A cysteine sits on a helix of the target, a PIN domain-containing protein from Clostridiaceae, with a lysine one turn away and a glutamate a turn beyond that. Together with nearby hydrophobic side chains and a stretch of loop, they form the site where a 113-residue nanobody is modelled to sit.

The target sequence: MMVREYLLDANIVITIWSKYPELFDIIEKYSWVNFNISESIAKELCKKEFKEVNGTPVLSNKFLKLLNHIVNDEVHDINKNNKNHIKIKYNYKNKFYFINGSKISSNDYNLICICEKNEKYTLVTGDKNILKSAVSILGPSKVMNFENFIEDLKQNEILIEDNCPLSSKNNTSYY

The starting nanobody: QVQLQESGGGLVQPGGSLRLSCAASGTTYPLIGVGWYRQAPGKERELVASILINGPPKYAESVEGRFTISRDNVKNTLYLQMNSLKPEDTAMYYCRDEFLDSWGQGTQVTVSS

Structure prediction before any mutation:
Amino acid sequence: MMVREYLLDANIVITIWSKYPELFDIIEKYSWVNFNISESIAKELCKKEFKEVNGTPVLSNKFLKLLNHIVNDEVHDINKNNKNHIKIKYNYKNKFYFINGSKISSNDYNLICICEKNEKYTLVTGDKNILKSAVSILGPSKVMNFENFIEDLKQNEILIEDNCPLSSKNNTSYY
Amino acid sequence: QVQLQESGGGLVQPGGSLRLSCAASGTTYPLIGVGWYRQAPGKERELVASILINGPPKYAESVEGRFTISRDNVKNTLYLQMNSLKPEDTAMYYCRDEFLDSWGQGTQVTVSS
């Protein structure tokens, strides 16, 4: 049985926490789908969810629920032999990447590297620059936005009408 | 503030073994990502091994097959089992909380005949 593995950027996690807080719990009920965040994305989210209370570090419950979903970082030179028209430049001073002129954070470049090394992952991102860069490197079947992600969950029988975050109760927000 | 205390260093002959420990305190959760680093005299600090709370361990190529990182989440303690030690493993060894960027004080490992 093939397990559907999603890899989420930080903005997707924040969107789910903000607007669809039960979605992660729904996904965890099923053995044929899984969601993941990279070590670098987890560190980014950890800084946002960390507070110090009387000298003791405290992390939010929503972040602690992600601990089972953290995967190792991957950083490497993207294999250009199969992608001749892709230009990748690294800015050593500010530590970010350009992929065909689009500025990509080191954390987001890491996500692309994880997906290139491990074909099982599908990248989920709402950022236009990451979407275009990732599609050019990984191919369109390995990258999706939030709406595609929700539709893919429906096609994998994870979401039904009564638990779907894009249900039609307030339709003007989703067109 | 997370506090990390290393122990288990010492002097050992080539081919010998040591087990390093890193005890964590000052936190209400298990450490999420932790690693062992080392710094030899005149060299930069380098990653030796790391492990996420639920991920497989990662090793530097120079130690893979000889070193084993493990953790005890109940004691909040990180371990590094070092086997088949070589003189080039001589260094100060540091424990790090990768997520909160906290370092221990270090424990010296010296491998010489």

Every structure and every verdict on binding here comes from computation, with nothing measured. Residues are numbered sequentially along each chain, without an antibody numbering scheme.

In the starting model, the nanobody's CDR1 loop meets target residues L59, F63 and L67. CDR2 lies along the target from L67 to N72, while CDR3 covers the helix carrying the cysteine, C46, and reaches target F50 and P57. Each mutant is made from, and compared with, the best design so far, which we call the parent.

E98->R + L100->F, both in CDR3, is predicted to improve binding greatly. The nanobody's E98 only grazes target K43, whereas R98 forms a salt bridge with target E39 and a backbone hydrogen bond to K43. F100 keeps the leucine's contacts with target F50 and P57 and adds C46. CDR2 also gains hydrogen bonds to the target backbone at I70 and D73. A complementary charge and a broader hydrophobic side chain are both plausible benefits, though their shares cannot be separated. This mutant becomes the parent.

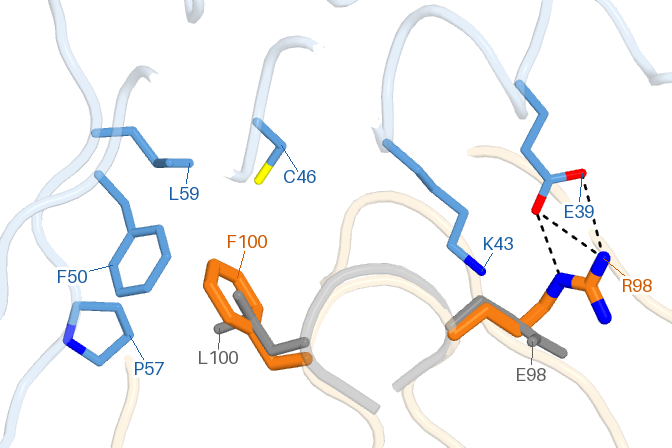
E98->R + L100->F near target E39, K43, C46, F50 and P57, with old side chains in gray, new ones in orange and target residues in blue. In every panel, a dashed line is a polar contact in that particular model; the text follows the consensus of the predictions, so the two can differ.

In CDR2, N54->Y is predicted to be harmful. The parent's asparagine hydrogen-bonds to the target backbone at L67, N68 and I70. Tyrosine still rests against L67 and N68 but makes none of those bonds. A small amide probably suits this exposed backbone better than a ring whose polar tip lies much farther out. The parent keeps N54.

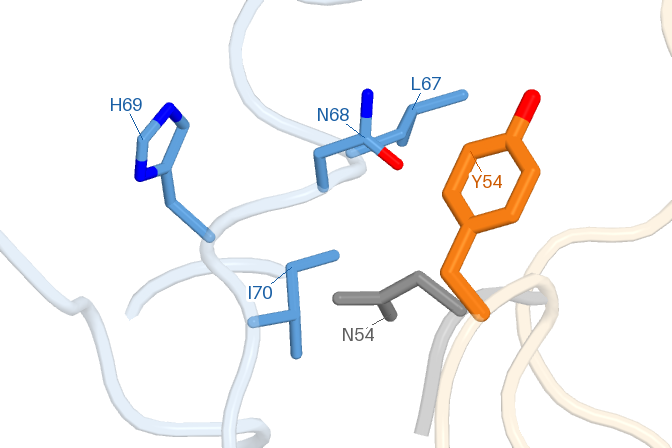
N54->Y beside target L67, N68, H69 and I70.

Y29->L + F99->L is predicted to impair binding severely. In the parent, Y29 of CDR1 touches target L64, and F99 of CDR3 lies across target E39, A42, K43 and C46. With both rings replaced by leucine, the nanobody cannot be placed reliably, so there are no new contacts to read. Lost surface coverage is a reasonable guess, but either mutation could be responsible, and neither is kept.

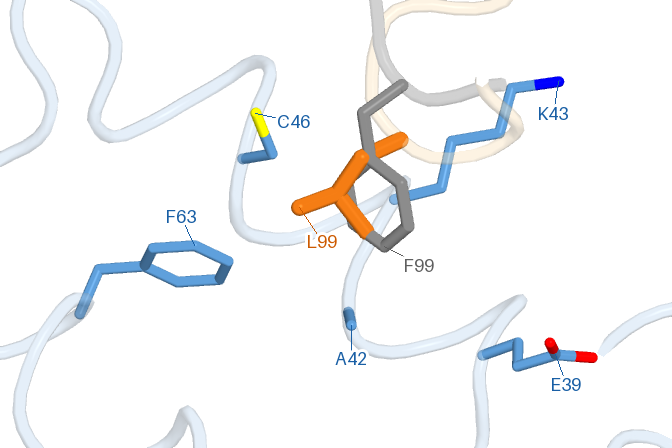
F99->L with target E39, A42, K43, C46 and F63.

Y29->L + L52->P is also predicted to be very harmful. The parent's L52, in CDR2, nestles between target E39 and the loop residues I70, V71 and N72. Proline would shorten that reach and constrain the backbone, although the mutant yields no trustworthy complex in which to check this. Y29->L is common to this pair and the previous one, which makes it suspect without isolating its effect. The parent stands.

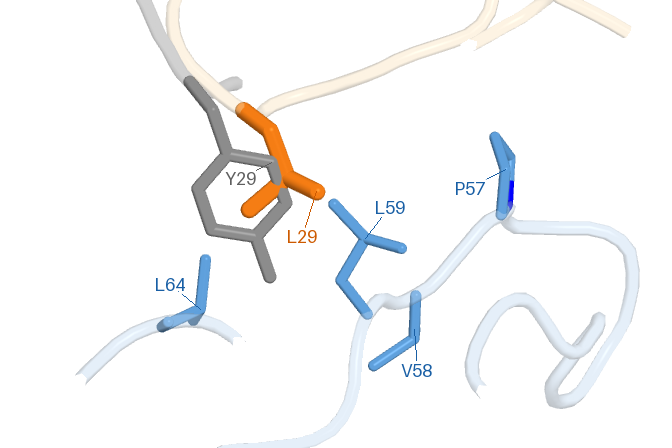
Y29->L among target P57, V58, L59 and L64.

With Y29->W + F99->M, binding is predicted to improve. Where the nanobody's tyrosine touches target L64, tryptophan spreads over the target's strand residues F50, P57, V58 and L59. Its neighbour T28 gains a hydrogen bond to the backbone of target P57. M99 covers the same helix residues as the phenylalanine it replaces.

Some contacts go, including the backbone hydrogen bonds from nanobody Q1 to target G55 and from nanobody R98 to target K43. The large indole's fit against the strands looks like the main gain, but the flexible methionine may contribute too. Both mutations pass into the new parent.

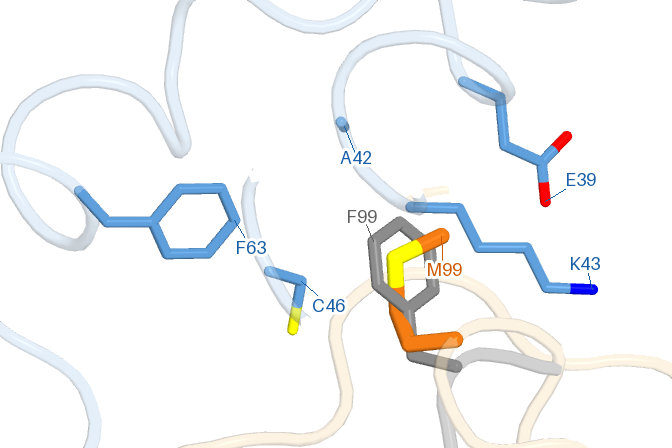
F99->M against target E39, A42, K43, C46 and F63.

I32->L + M99->E is predicted to do a great deal of harm. The parent's I32, in CDR1, sits against target F63 and L67, and M99 lies along the C46 helix. No dependable arrangement emerges for the mutant. Glutamate would bring a negative charge onto a partly nonpolar surface beside target E39, which seems the likelier problem, though leucine's different branching could also matter. Both are dropped.

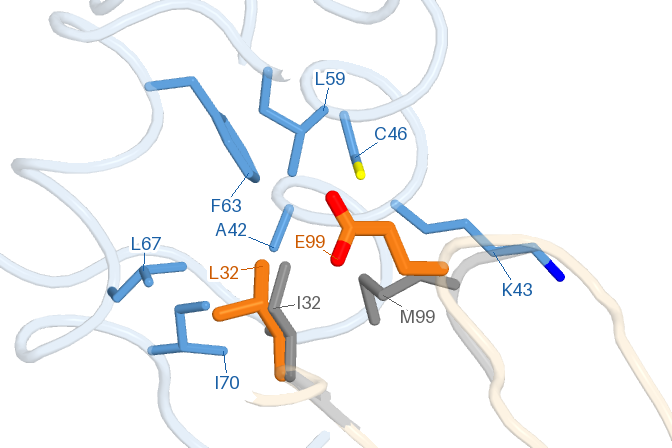
I32->L + M99->E laid onto the parent's pose, with target A42, K43, C46, F63 and L67.

The CDR2 pair N54->Y + P56->E is predicted to be harmless, with no clear benefit either. In this parent N54 leans on target N68, and tyrosine touches both L67 and N68. Nanobody position 56 only brushes target N72, whether it holds proline or glutamate.

Why is tyrosine tolerated now? In the current model, N54 lacks the bonds to the target backbone that it makes in the earlier parent, so there may be less to lose. Compensation by E56 is also possible. The parent is unchanged.

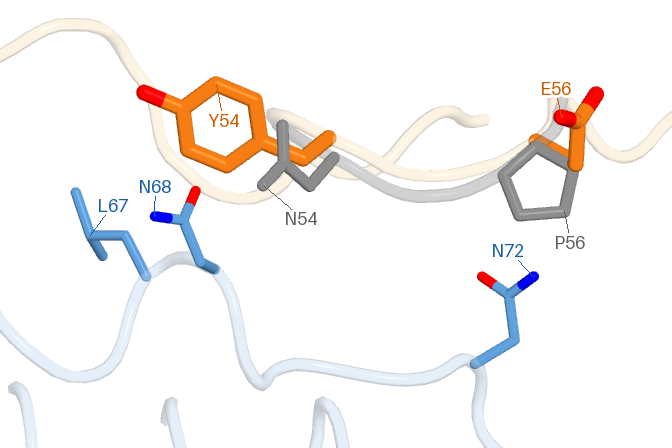
N54->Y + P56->E alongside target L67, N68 and N72.

On its own, L52->A is predicted to impair binding sharply. Alanine still reaches target E39 but gives up the leucine's contacts with I70, V71 and N72. The effects extend to CDR1, where T28 loses its hydrogen bond to target P57 and W29 leaves target F50. A new backbone hydrogen bond from nanobody P56 to target N72 does not make up the difference. Leucine's bulk appears to help seat the whole nanobody, and it stays.

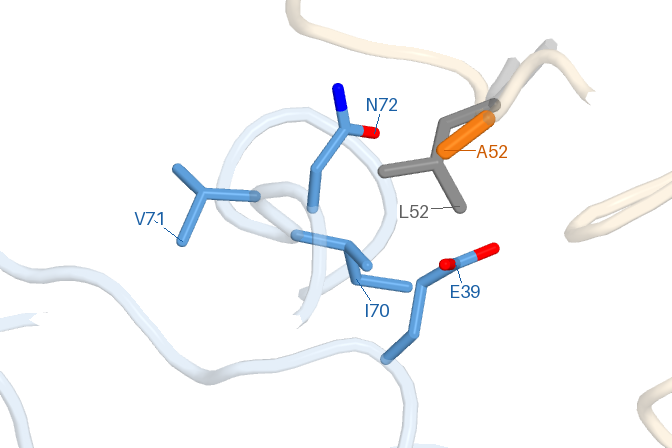
L52->A facing target E39, I70, V71 and N72.

R96->I, in CDR3, is predicted to be harmful. The parent's arginine lies near target K43, another positive charge, so removing it might seem to offer relief. Isoleucine makes no consistent contact with the target, and the contacts do not explain the loss. R96 may help support its own loop, and it is retained.

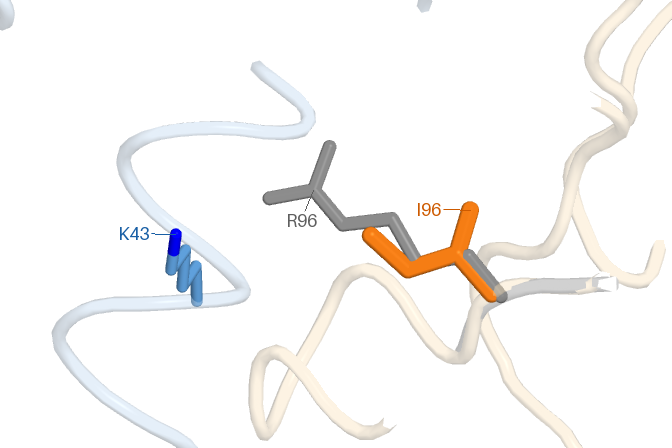
R96->I shown with target K43.

For G26->S + L52->T, the prediction is strongly impaired binding. In CDR1, G26 skims target P57, and serine does little more, skimming T56 and P57. Threonine trades the leucine's broad packing for hydrogen bonds to target E39 and N72. Meanwhile nanobody P30 settles against target L59, L64 and L67, and T28 loses its bond to the target backbone.

Given the alanine result, position 52 is the likelier cause. Hydrogen bonds to groups that water can already satisfy often fail to repay the loss of a well-fitted hydrophobic side chain. Neither mutation is carried forward.

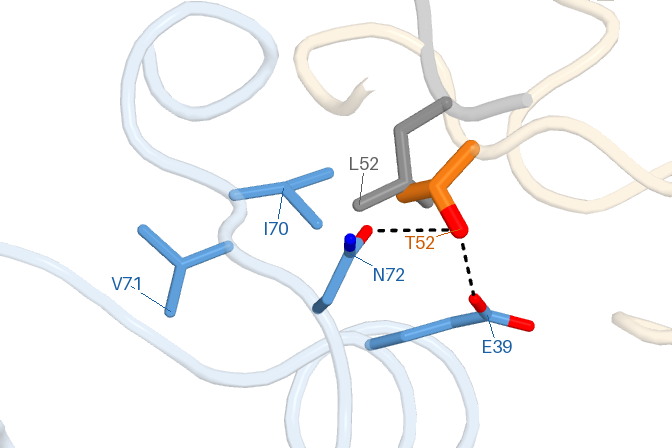
L52->T next to target E39, I70, V71 and N72.

R98->H + M99->I is predicted to be highly harmful. Histidine, shorter and mostly neutral, makes a hydrogen bond to target E39 in place of the arginine's salt bridge. Isoleucine holds on to target K43 and C46 but loses the methionine's reach to E39 and A42. Both mutations thin out CDR3's contact with the helix, which suggests that long side chains suit it. The parent keeps R98 and M99.

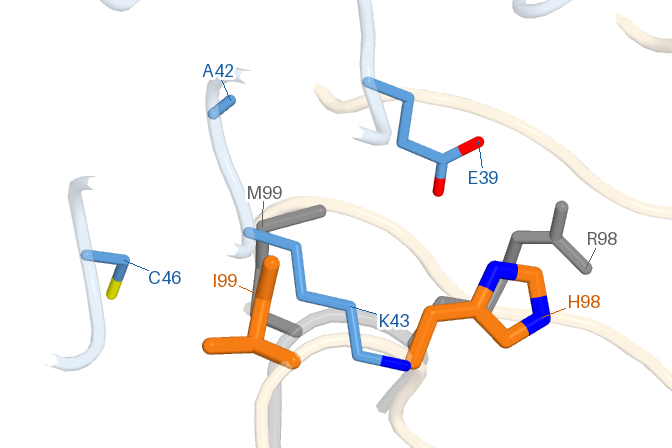
R98->H + M99->I along target E39, A42, K43 and C46.

Next door, F100->I is predicted to impair binding. The nanobody's phenylalanine spans target C46 and F50, while isoleucine touches only F50. Elsewhere, nanobody Q1 regains its bond to target G55 and W29 picks up target L64, but T28 loses its bond to target P57 and I32 parts from target F63. The starting leucine also misses C46, so the ring seems to provide a span that these aliphatic side chains lack. F100 remains.

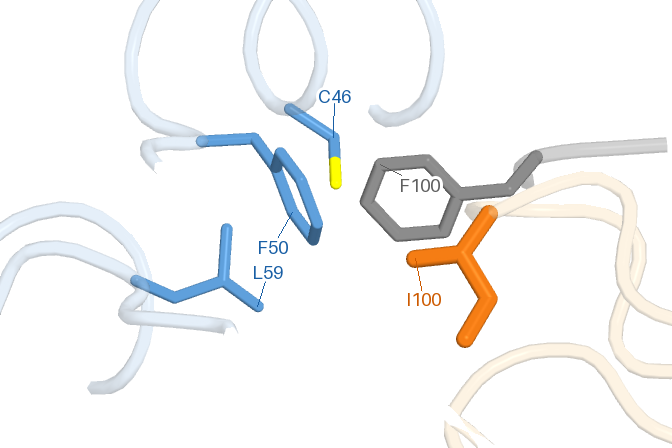
F100->I near target C46, F50 and L59.

I53->L + D101->P is predicted to damage binding badly. In the parent, I53 of CDR2 rests on target L67, and D101 of CDR3 forms a salt bridge with target K43. The mutant docks differently, with L53 on target P57, V58 and L59, and P101 against target E39, I70, V71 and N72. These new contacts therefore reflect a move of the whole nanobody. Losing the salt bridge and stiffening CDR3 may undermine the original pose, though I53->L could share the blame. The pair is discarded.

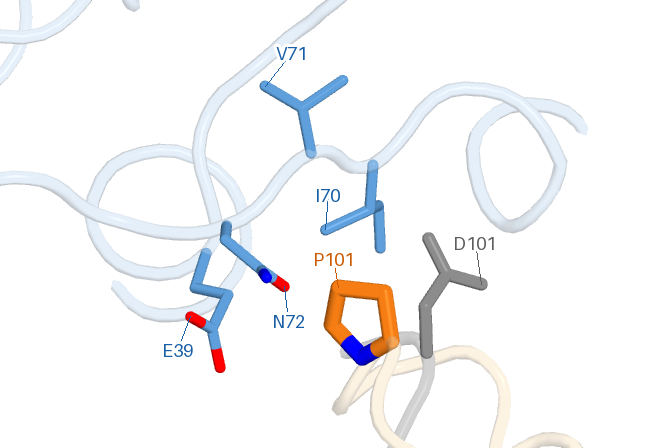
D101->P with the parent laid onto the mutant's pose, beside target E39, I70, V71 and N72.

G33->H, in CDR1, is predicted to be very harmful. Glycine scarcely meets target E39, while histidine presses against it and hydrogen-bonds to it. However, nanobody M99 loses its own contact with E39, and T28 loses its bond to target P57. The added ring probably crowds a spot that works better left open, so the parent keeps its glycine.

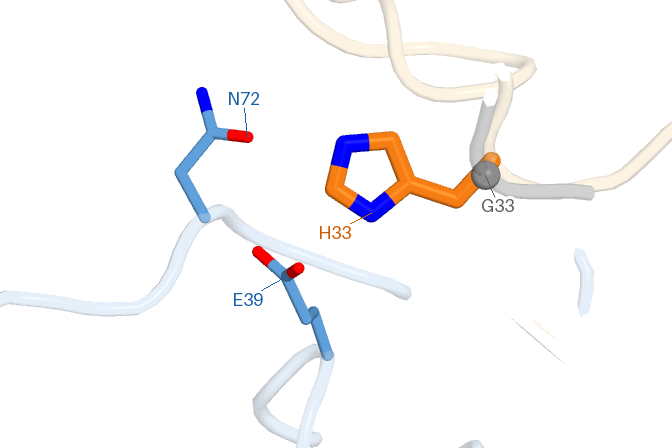
G33->H with target E39 and N72.

G55->R, in the nanobody's CDR2, is predicted to be helpful. This glycine has no lasting contact with the target, but arginine reaches the backbone of target I70 and hydrogen-bonds to it. Nanobody P30 gains contact with target L67, and N54 stops packing against target N68, although a hydrogen bond links them in the new model. There appears to be room here for a long hydrogen-bond donor, and the mutation is kept.

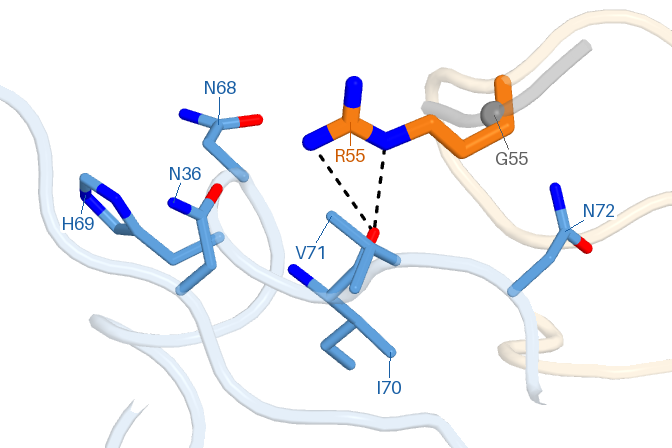
G55->R near target N36 and the stretch from N68 to N72.

That mutant is the best design overall. It carries Y29->W + G55->R + E98->R + F99->M + L100->F, has a confidently modelled interface, and is predicted to bind far better than the starting nanobody.

The final sequence: QVQLQESGGGLVQPGGSLRLSCAASGTTWPLIGVGWYRQAPGKERELVASILINRPPKYAESVEGRFTISRDNVKNTLYLQMNSLKPEDTAMYYCRDRMFDSWGQGTQVTVSS

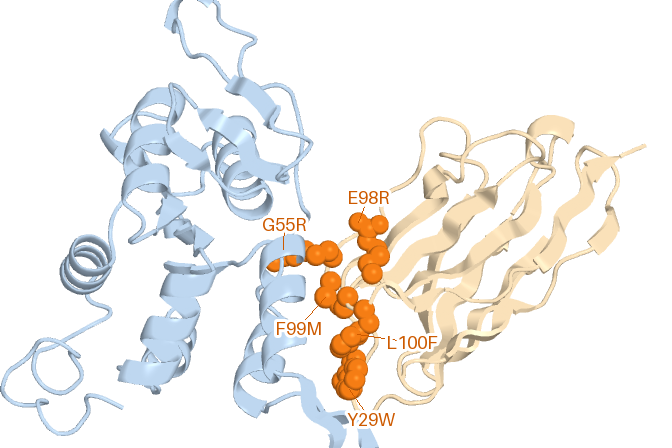
The final complex, with the target in pale blue, the nanobody in pale orange and the side chains that differ from the start as orange spheres.

The predictions favor a binder that covers the target's C46 helix with hydrophobic side chains and pairs up its charges. In CDR3, that means a long cation at 98 for target E39, an acid at 101 for target K43, a far-reaching nonpolar residue such as methionine at 99, and an aromatic ring at 100 to span target C46 and F50. In CDR1, they favor a large aromatic at 29 over the target's strands, with I32 against target F63 and L67. In CDR2, they favor leucine at 52 between target E39 and the I70 to N72 loop, I53 on target L67, and hydrogen-bond donors at 54 and 55 for target N68 and the I70 backbone. The preferences at 29, 32, 53, 98, 99 and 101 rest on paired mutations and are less certain.

The predictions weigh against shrinking the nanobody's L52, swapping the ring at 100 for a branched side chain, adding bulk at G33, or removing R96 merely because a like charge is nearby. Above all, they favor new contacts that leave the central hydrophobic packing and salt bridges in place.